The target was a helix-turn-helix domain protein, or possibly one domain of it.

Target sequence: MTNKEQFLFSALDLFKDMIKNGECSKQDINYFCDFSKRELDNRGASVGKKQWLTKEDASEMLGVSTSTFDRYVLKGGLPRGKKILGQKSLVWKREQVEQCKMLMLLKAK

Starting minibinder: MTDEEQKEAIEKLKAEFEAYVAEFSPKERRAAKRYIKEAMRVLSLMVAEARFMVKAKSEKDKKRARRKLLRYGMRVIILHFQIESAIAEAAAN

A model of the two together, with the target as the first chain:
Amino acid sequence: MTNKEQFLFSALDLFKDMIKNGECSKQDINYFCDFSKRELDNRGASVGKKQWLTKEDASEMLGVSTSTFDRYVLKGGLPRGKKILGQKSLVWKREQVEQCKMLMLLKAK
Amino acid sequence: MTDEEQKEAIEKLKAEFEAYVAEFSPKERRAAKRYIKEAMRVLSLMVAEARFMVKAKSEKDKKRARRKLLRYGMRVIILHFQIESAIAEAAAN
Repeated sequence: MTNKEQFLFSALDLFKDMIKNGECSKQDINYFCDFSKRELDNRGASVGKKQWLTKEDASEMLGVSTSTFDRYVLKGGLPRGKKILGQKSLVWKREQVEQCKMLMLLKAK
Repeated sequence: MTDEEQKEAIEKLKAEFEAYVAEFSPKERRAAKRYIKEAMRVLSLMVAEARFMVKAKSEKDKKRARRKLLRYGMRVIILHFQIESAIAEAAAN
């Protein structure tokens, strides 16, 4: 067994035992699901880089003004923004904004 | 598993993580540097919390420590996958 496999197996066994030996409340389950989703949504990006982008961040990625960004959403080039827990403003998935950027680049050829 | 046994398993887990990352190449270490640093921080907090759990005199304090340990354990598992993802991405470039 490699050191990678041994660490992962030990971590999973320990987590299983923690659940078995302690009360795993509904709140603990929700915390794990929310934390795991946020971390997995950030997969492939630098630490601290969000997979949910504000309008300002998305506009910067596309190289457009926020007014132009709003026009893209209005015309159906991007889906409507979503409101998620812990955010004051609407957000967009990074993947969707990247797809929009690629389509813009292809059109400019 | 008793509280003492759980503490010992946590101490062993930290040592196993150190052995895991000790085999990284410089390229792999650079690719996963932030995740490795965070994992070491969380594992150190886990060991400290586990030692507190064993010494705690009230069941209230023990229960609070066990909840913290559960959350740290969840984070360690996620950090492992983040490390592996960063290494895989670097290997593809």

All structures and binding effects described here were computed, not measured.

The first variant, F17R+L70Q, was a far poorer predicted binder than the starting design. Binder F17, in helix 1, had rested against target F7, and L70, in helix 3, against target F15, M18, C24 and D28. The variant could not be placed reliably on the target. Polar side chains may have suited these largely nonpolar patches badly, though neither mutation could be blamed individually.

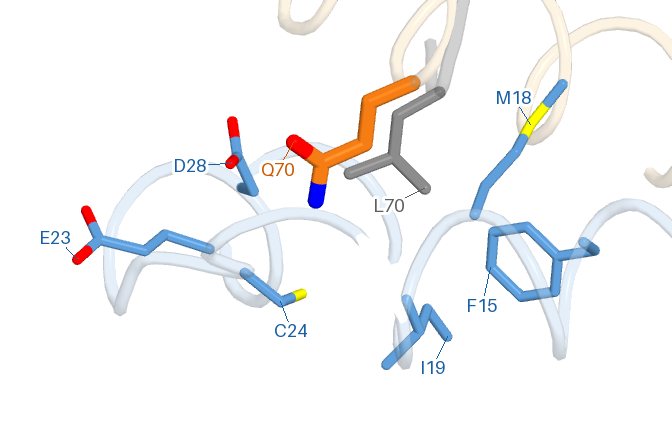
L70Q overlaid on the earlier pose near target F15, M18, C24 and D28, with the old side chain gray, the new one orange and target residues blue. Only one of the repeated predictions is pictured each time, with dashes for its possible hydrogen bonds; some don't hold up in repeat predictions, and the text doesn't count them.

F17D+R75K was predicted to be damaging, and its pose was uncertain. It put a charge where binder F17 had met target F7, and shortened R75, which had lain against target F35. Either change could have cost nonpolar contact.

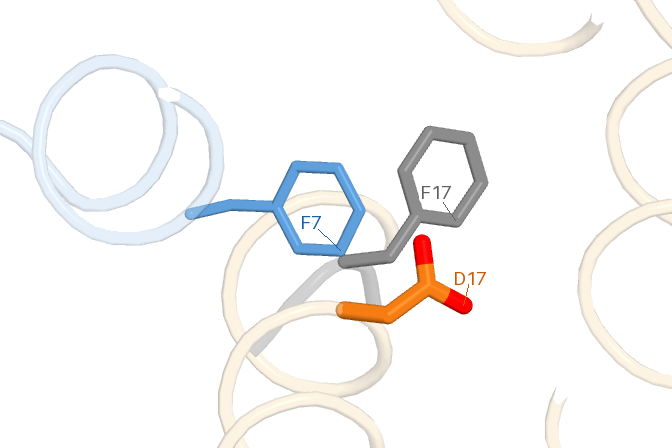
F17D beside target F7.

I78M was predicted to be tolerated. In helix 3, the isoleucine had touched target F35, S36 and E39, whereas methionine reached Y31 and F35. The flexible hydrophobic chain apparently found comparable packing, and the working design stayed unchanged.

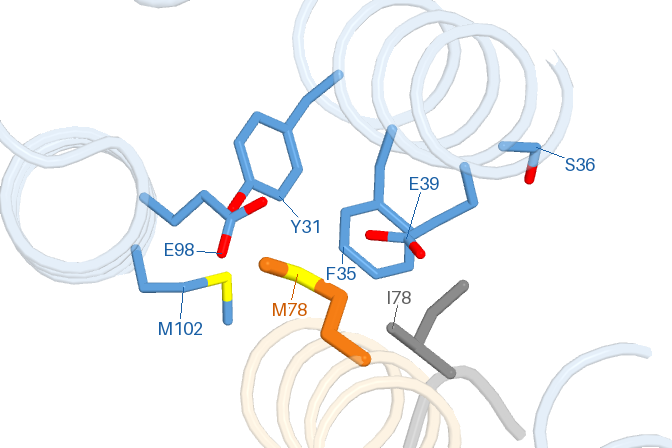
I78M with target Y31, F35, S36 and E39.

E23D left predicted binding about the same. The shorter acid in binder helix 1 kept the hydrogen bond to target N3 but no longer packed against it, suggesting that this packing mattered little.

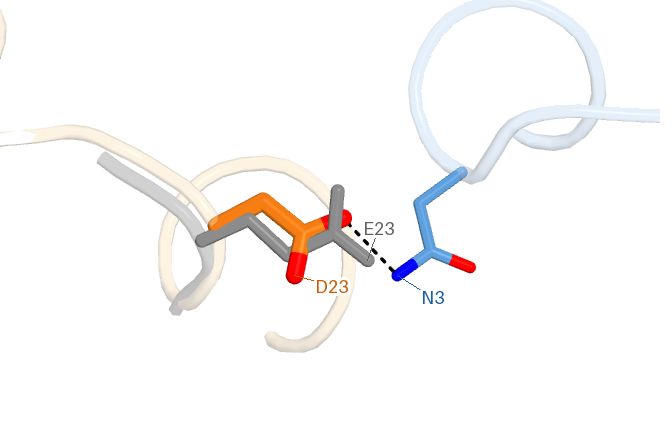
E23D beside target N3, with the old binder overlaid on the new pose.

R34W made no appreciable difference to predicted binding. The arginine, in binder helix 2, had touched target V47, while tryptophan found no lasting partner. That contact seemed dispensable.

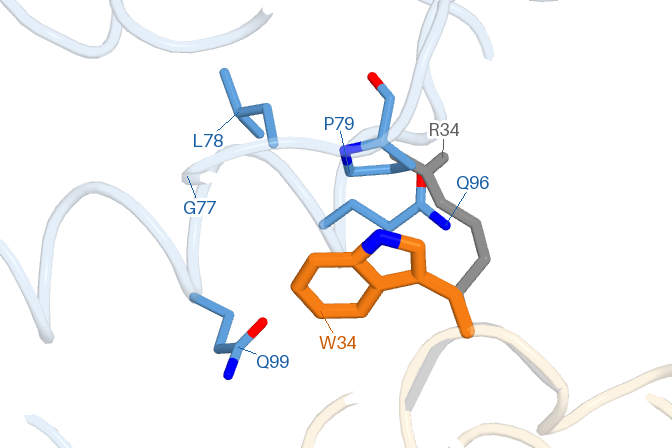
R34W near target G77, L78, P79, Q96 and Q99, with the old binder overlaid on the new pose.

M74K gave a poorer predicted binder, with no dependable pose. From helix 3, the methionine had nestled among target F15, D28, Y31 and F32. Burying a charge among aromatic rings probably cost more than the nearby aspartate could repay.

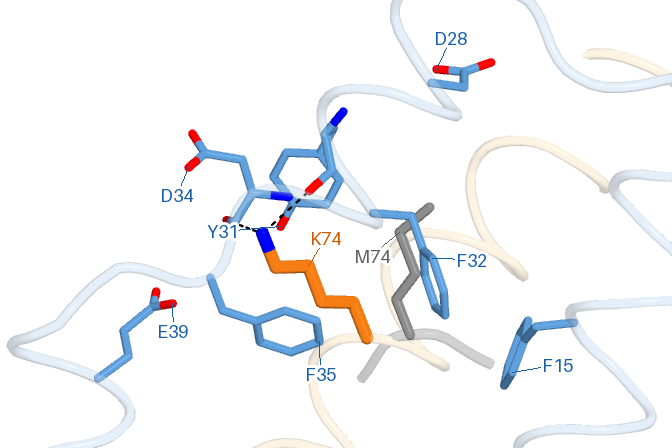
M74K among target F15, D28, Y31 and F32.

The charge reversal E16K was predicted to be tolerated. Like glutamate, lysine at this helix 1 position touched target F7 and hydrogen-bonded to S10. Contact with target Q6 disappeared, while binder R67 gained a salt bridge to target E23. A negative charge seemed unnecessary here.

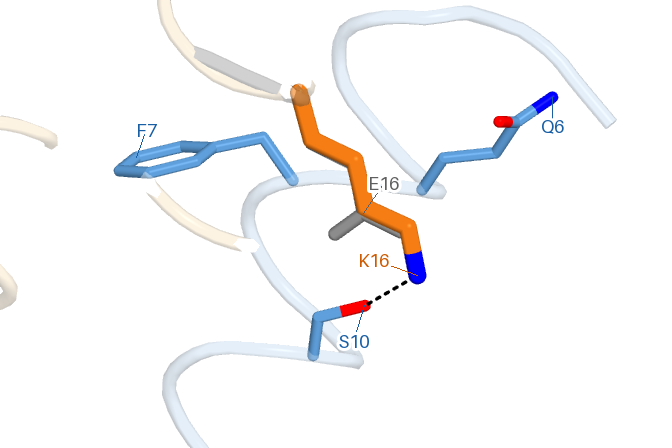
E16K with target Q6, F7 and S10, the old binder overlaid on the new pose.

I10G+L13M was a poorer predicted binder and could not be positioned with confidence. In helix 1, I10 had covered target L14 and M18, and L13 had met target F7, S10 and A11. Glycine removes a side chain and tends to weaken helices, a plausible cause, but its effect was not separated from the methionine's.

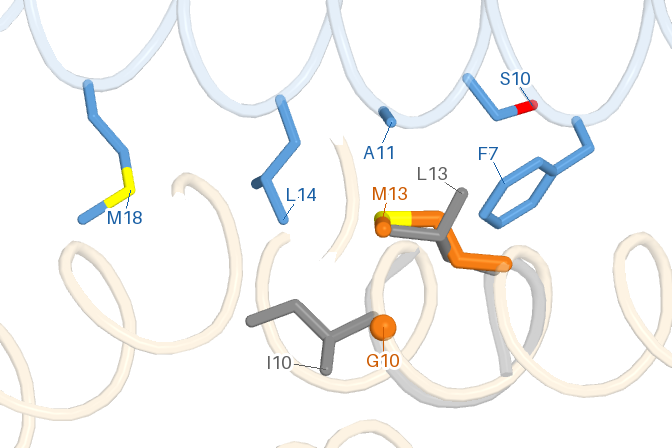
I10G+L13M facing target F7, S10, A11, L14 and M18.

L70A+H80F was a better predicted binder and became the working design. Both sites lay in helix 3. Alanine kept contact with target M18 but gave up F15, C24 and D28, while phenylalanine met target K4, F7 and L8, as histidine had. A less polar ring may have suited that patch, or a smaller residue 70 may have eased the fit. The two mutations were not tried separately.

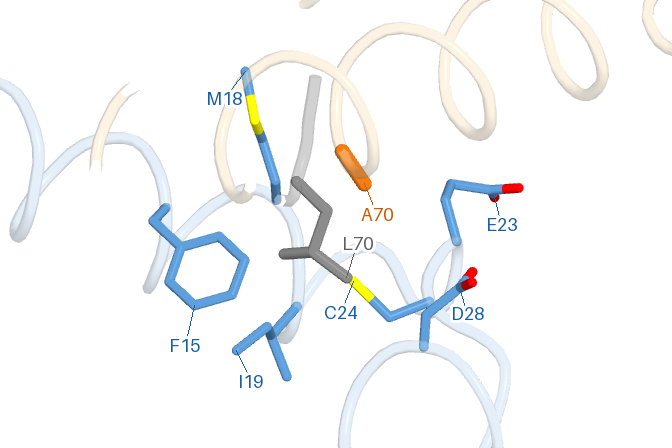
L70A near target F15, M18, C24 and D28.

S85F+N93D was predicted to be neutral and was not kept. Binder S85, in helix 3, only grazed target R43 in the working design, and phenylalanine packed against it without evident benefit. Residue 93, at the binder's tail, made no persistent contact in either form.

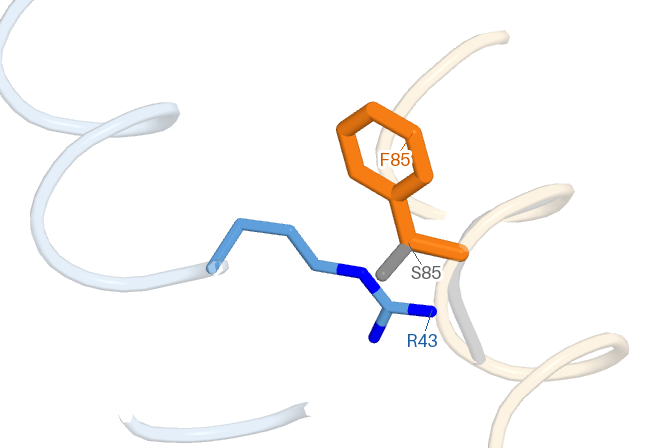
S85F beside target R43, with the old binder overlaid on the new pose.

R34P was predicted to be tolerated. Proline often disrupts helices, but neither side chain at this helix 2 position engaged the target in the current pose, which may explain the indifference.

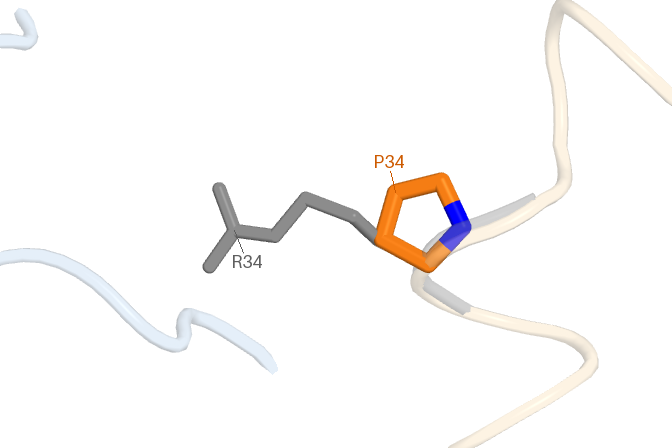
R34P, with the old binder overlaid on the new pose and no target residue close enough to draw.

With F81L, predicted binding was essentially unchanged. Although position 81 adjoined the binder's interface residue F80, neither phenylalanine nor leucine there held on to the target.

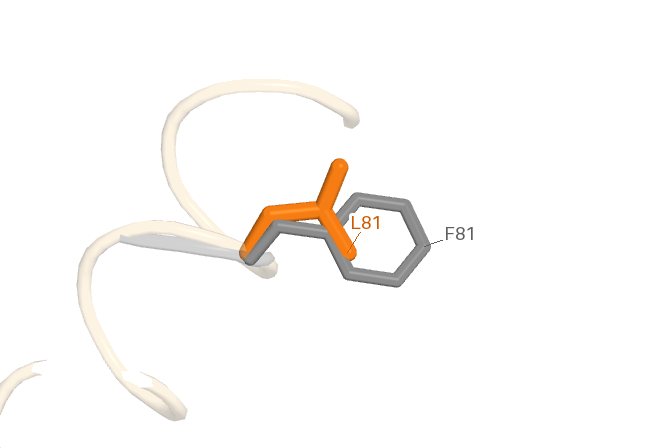
F81L, with the old binder overlaid on the new pose and no target residue within drawing range.

Q6K was predicted to be advantageous and joined L70A+H80F in the working design. The glutamine in helix 1 had merely brushed target L14, M18 and N21, whereas lysine formed salt bridges with target D17 and E23. The pose shifted, bringing a backbone hydrogen bond between binder M1 and target D17, and contact between binder A70 and target C24. Pairing a positive charge with these acids was the likely source of the gain.

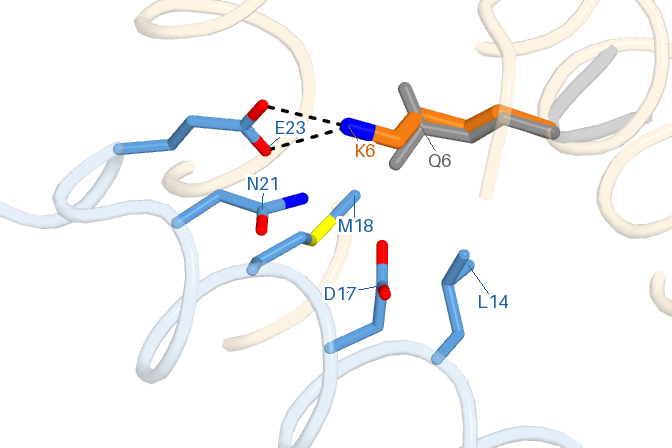
Q6K with target L14, D17, M18, N21 and E23, the old binder overlaid on the new pose.

On this new background, E23D was again neither a better nor a poorer predicted binder. The aspartate retained the hydrogen bond to target N3 without the packing. Binder K6 also lost its salt bridge to target D17, so that particular pairing did not appear essential. The glutamate stayed.

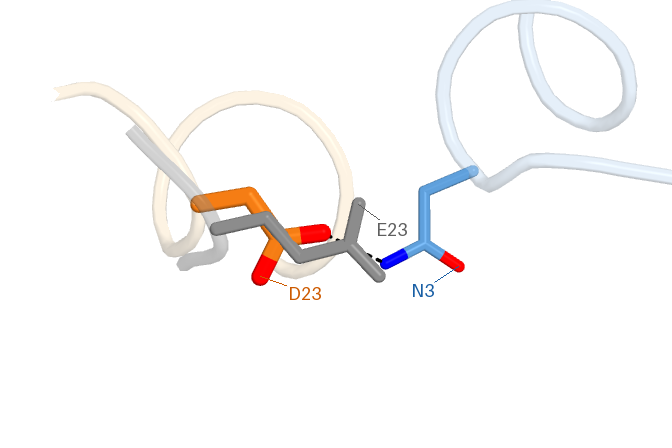
E23D next to target N3.

G73N produced a better predicted binder and was carried into the working design. The glycine in helix 3 had offered no stable contact, but asparagine hydrogen-bonded to the backbone of target A11 and lay against M18. Binder M1 and A9 also came to touch target L14, while binder Y20 left target F7. The amide probably filled a gap while finding a partner for its polar end, and replacing glycine may have steadied the helix.

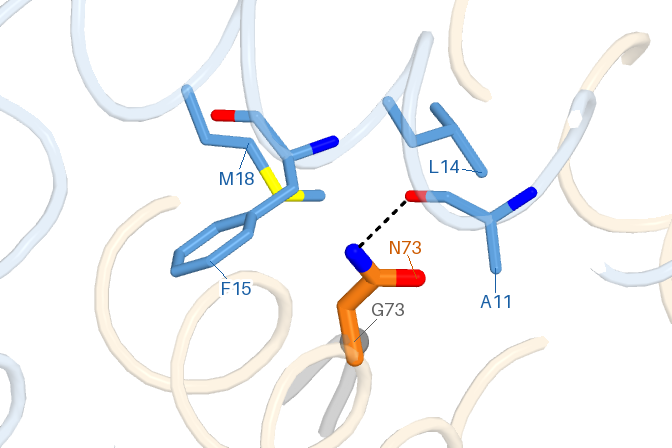
G73N among target A11, L14, F15 and M18.

E16Q+A70I was predicted to be severely damaging. Glutamine kept target F7 and the hydrogen bond to S10 but lost Q6, and isoleucine touched target M18, E23 and C24, as alanine had. Elsewhere, binder M1, K6 and M74 lost target L14, D17 and C24, respectively. Binder Y20 regained target F7, N73 reached F15, and R66 formed a salt bridge with target E23. These exchanges did not readily explain so large a drop. The earlier tolerance of E16K cast suspicion on crowding by the branched isoleucine, without proving it.

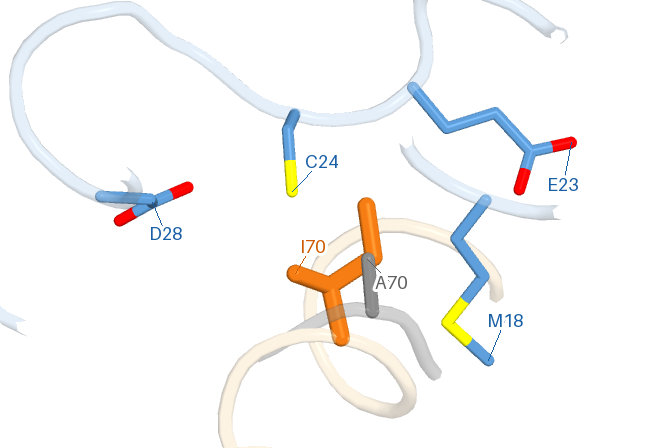
A70I with target M18, E23, C24 and D28.

F17I had little effect on predicted binding and was not retained. Isoleucine rested against target F7 as phenylalanine had, although binder A70 lost touch with target C24. Position 17 apparently needed no aromatic ring.

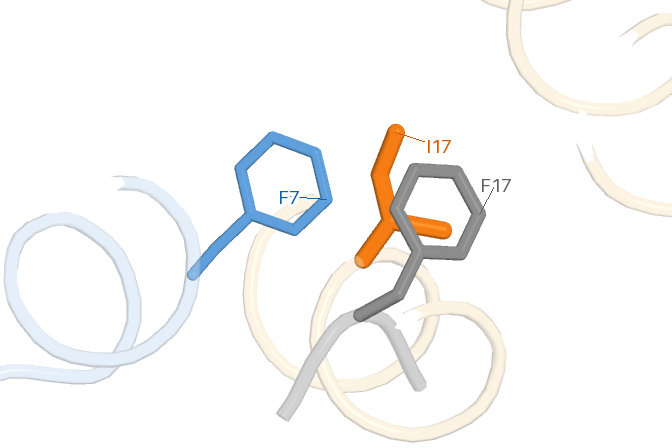
F17I beside target F7.

F17I+A70M was a poorer predicted binder. I17 again met target F7, which binder L43 now also touched. M70 kept target M18 and C24 but exchanged E23 for D28, and binder M74 lost target C24. Since F17I alone had been tolerated, methionine was the likelier cause, perhaps because its bulk disturbed the neighboring packing.

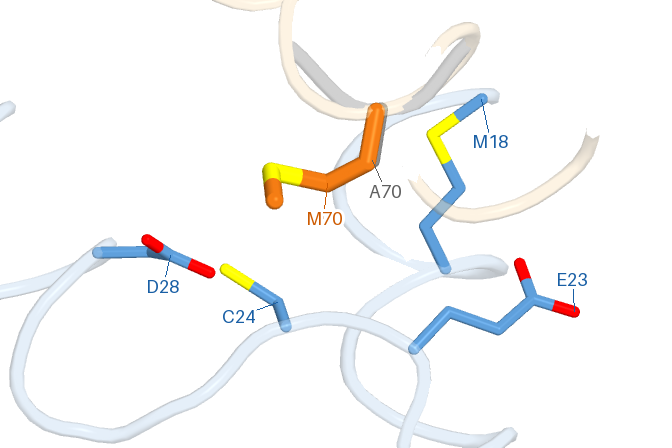
A70M with target M18, E23, C24 and D28, the old binder overlaid on the new pose.

The best design carried Q6K+L70A+G73N+H80F. It was a far better predicted binder than the starting design, and its interface was modelled with confidence.

Final sequence: MTDEEKKEAIEKLKAEFEAYVAEFSPKERRAAKRYIKEAMRVLSLMVAEARFMVKAKSEKDKKRARRKLARYNMRVIILFFQIESAIAEAAAN

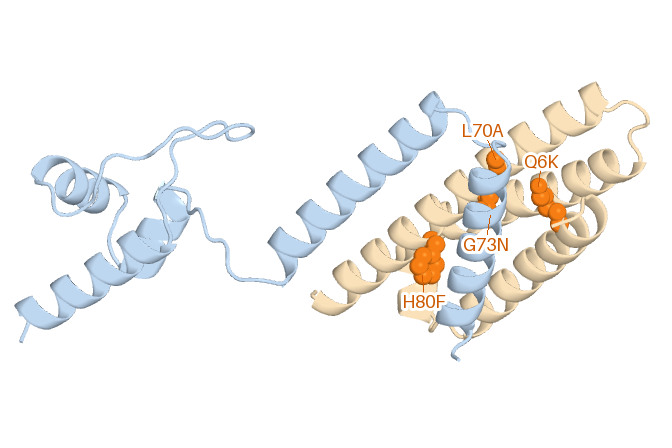
The final complex, with the target pale blue, the binder pale orange and side chains that differ from the start as orange spheres.

Overall, the predictions favored a largely hydrophobic face built from binder helices 1 and 3. In helix 1, A9, I10, L13 and F17 covered the target surface around F7, A11 and L14, with isoleucine serving equally at 17. In helix 3, M74, I77 and I78 met the aromatic patch of target F15, Y31, F32 and F35, while V76 and F80 lay against target F7. A small residue at binder position 70, beside target M18 and C24, appeared preferable, though alanine was only introduced together with F80.

The clearest predicted gains came from polar groups with suitable partners: lysine at binder position 6 for target D17 and E23, and asparagine at 73 for the backbone of target A11. Binder R71 and E84 added salt bridges to target D28 and K4, but were never varied. Binder positions 16, 23, 34, 78, 81, 85 and 93 accepted substitutions without benefit. The predictions argued against lysine at 74 and, less certainly because those mutations came in pairs, against charge at 17, glycine at 10, and larger or polar side chains at 70.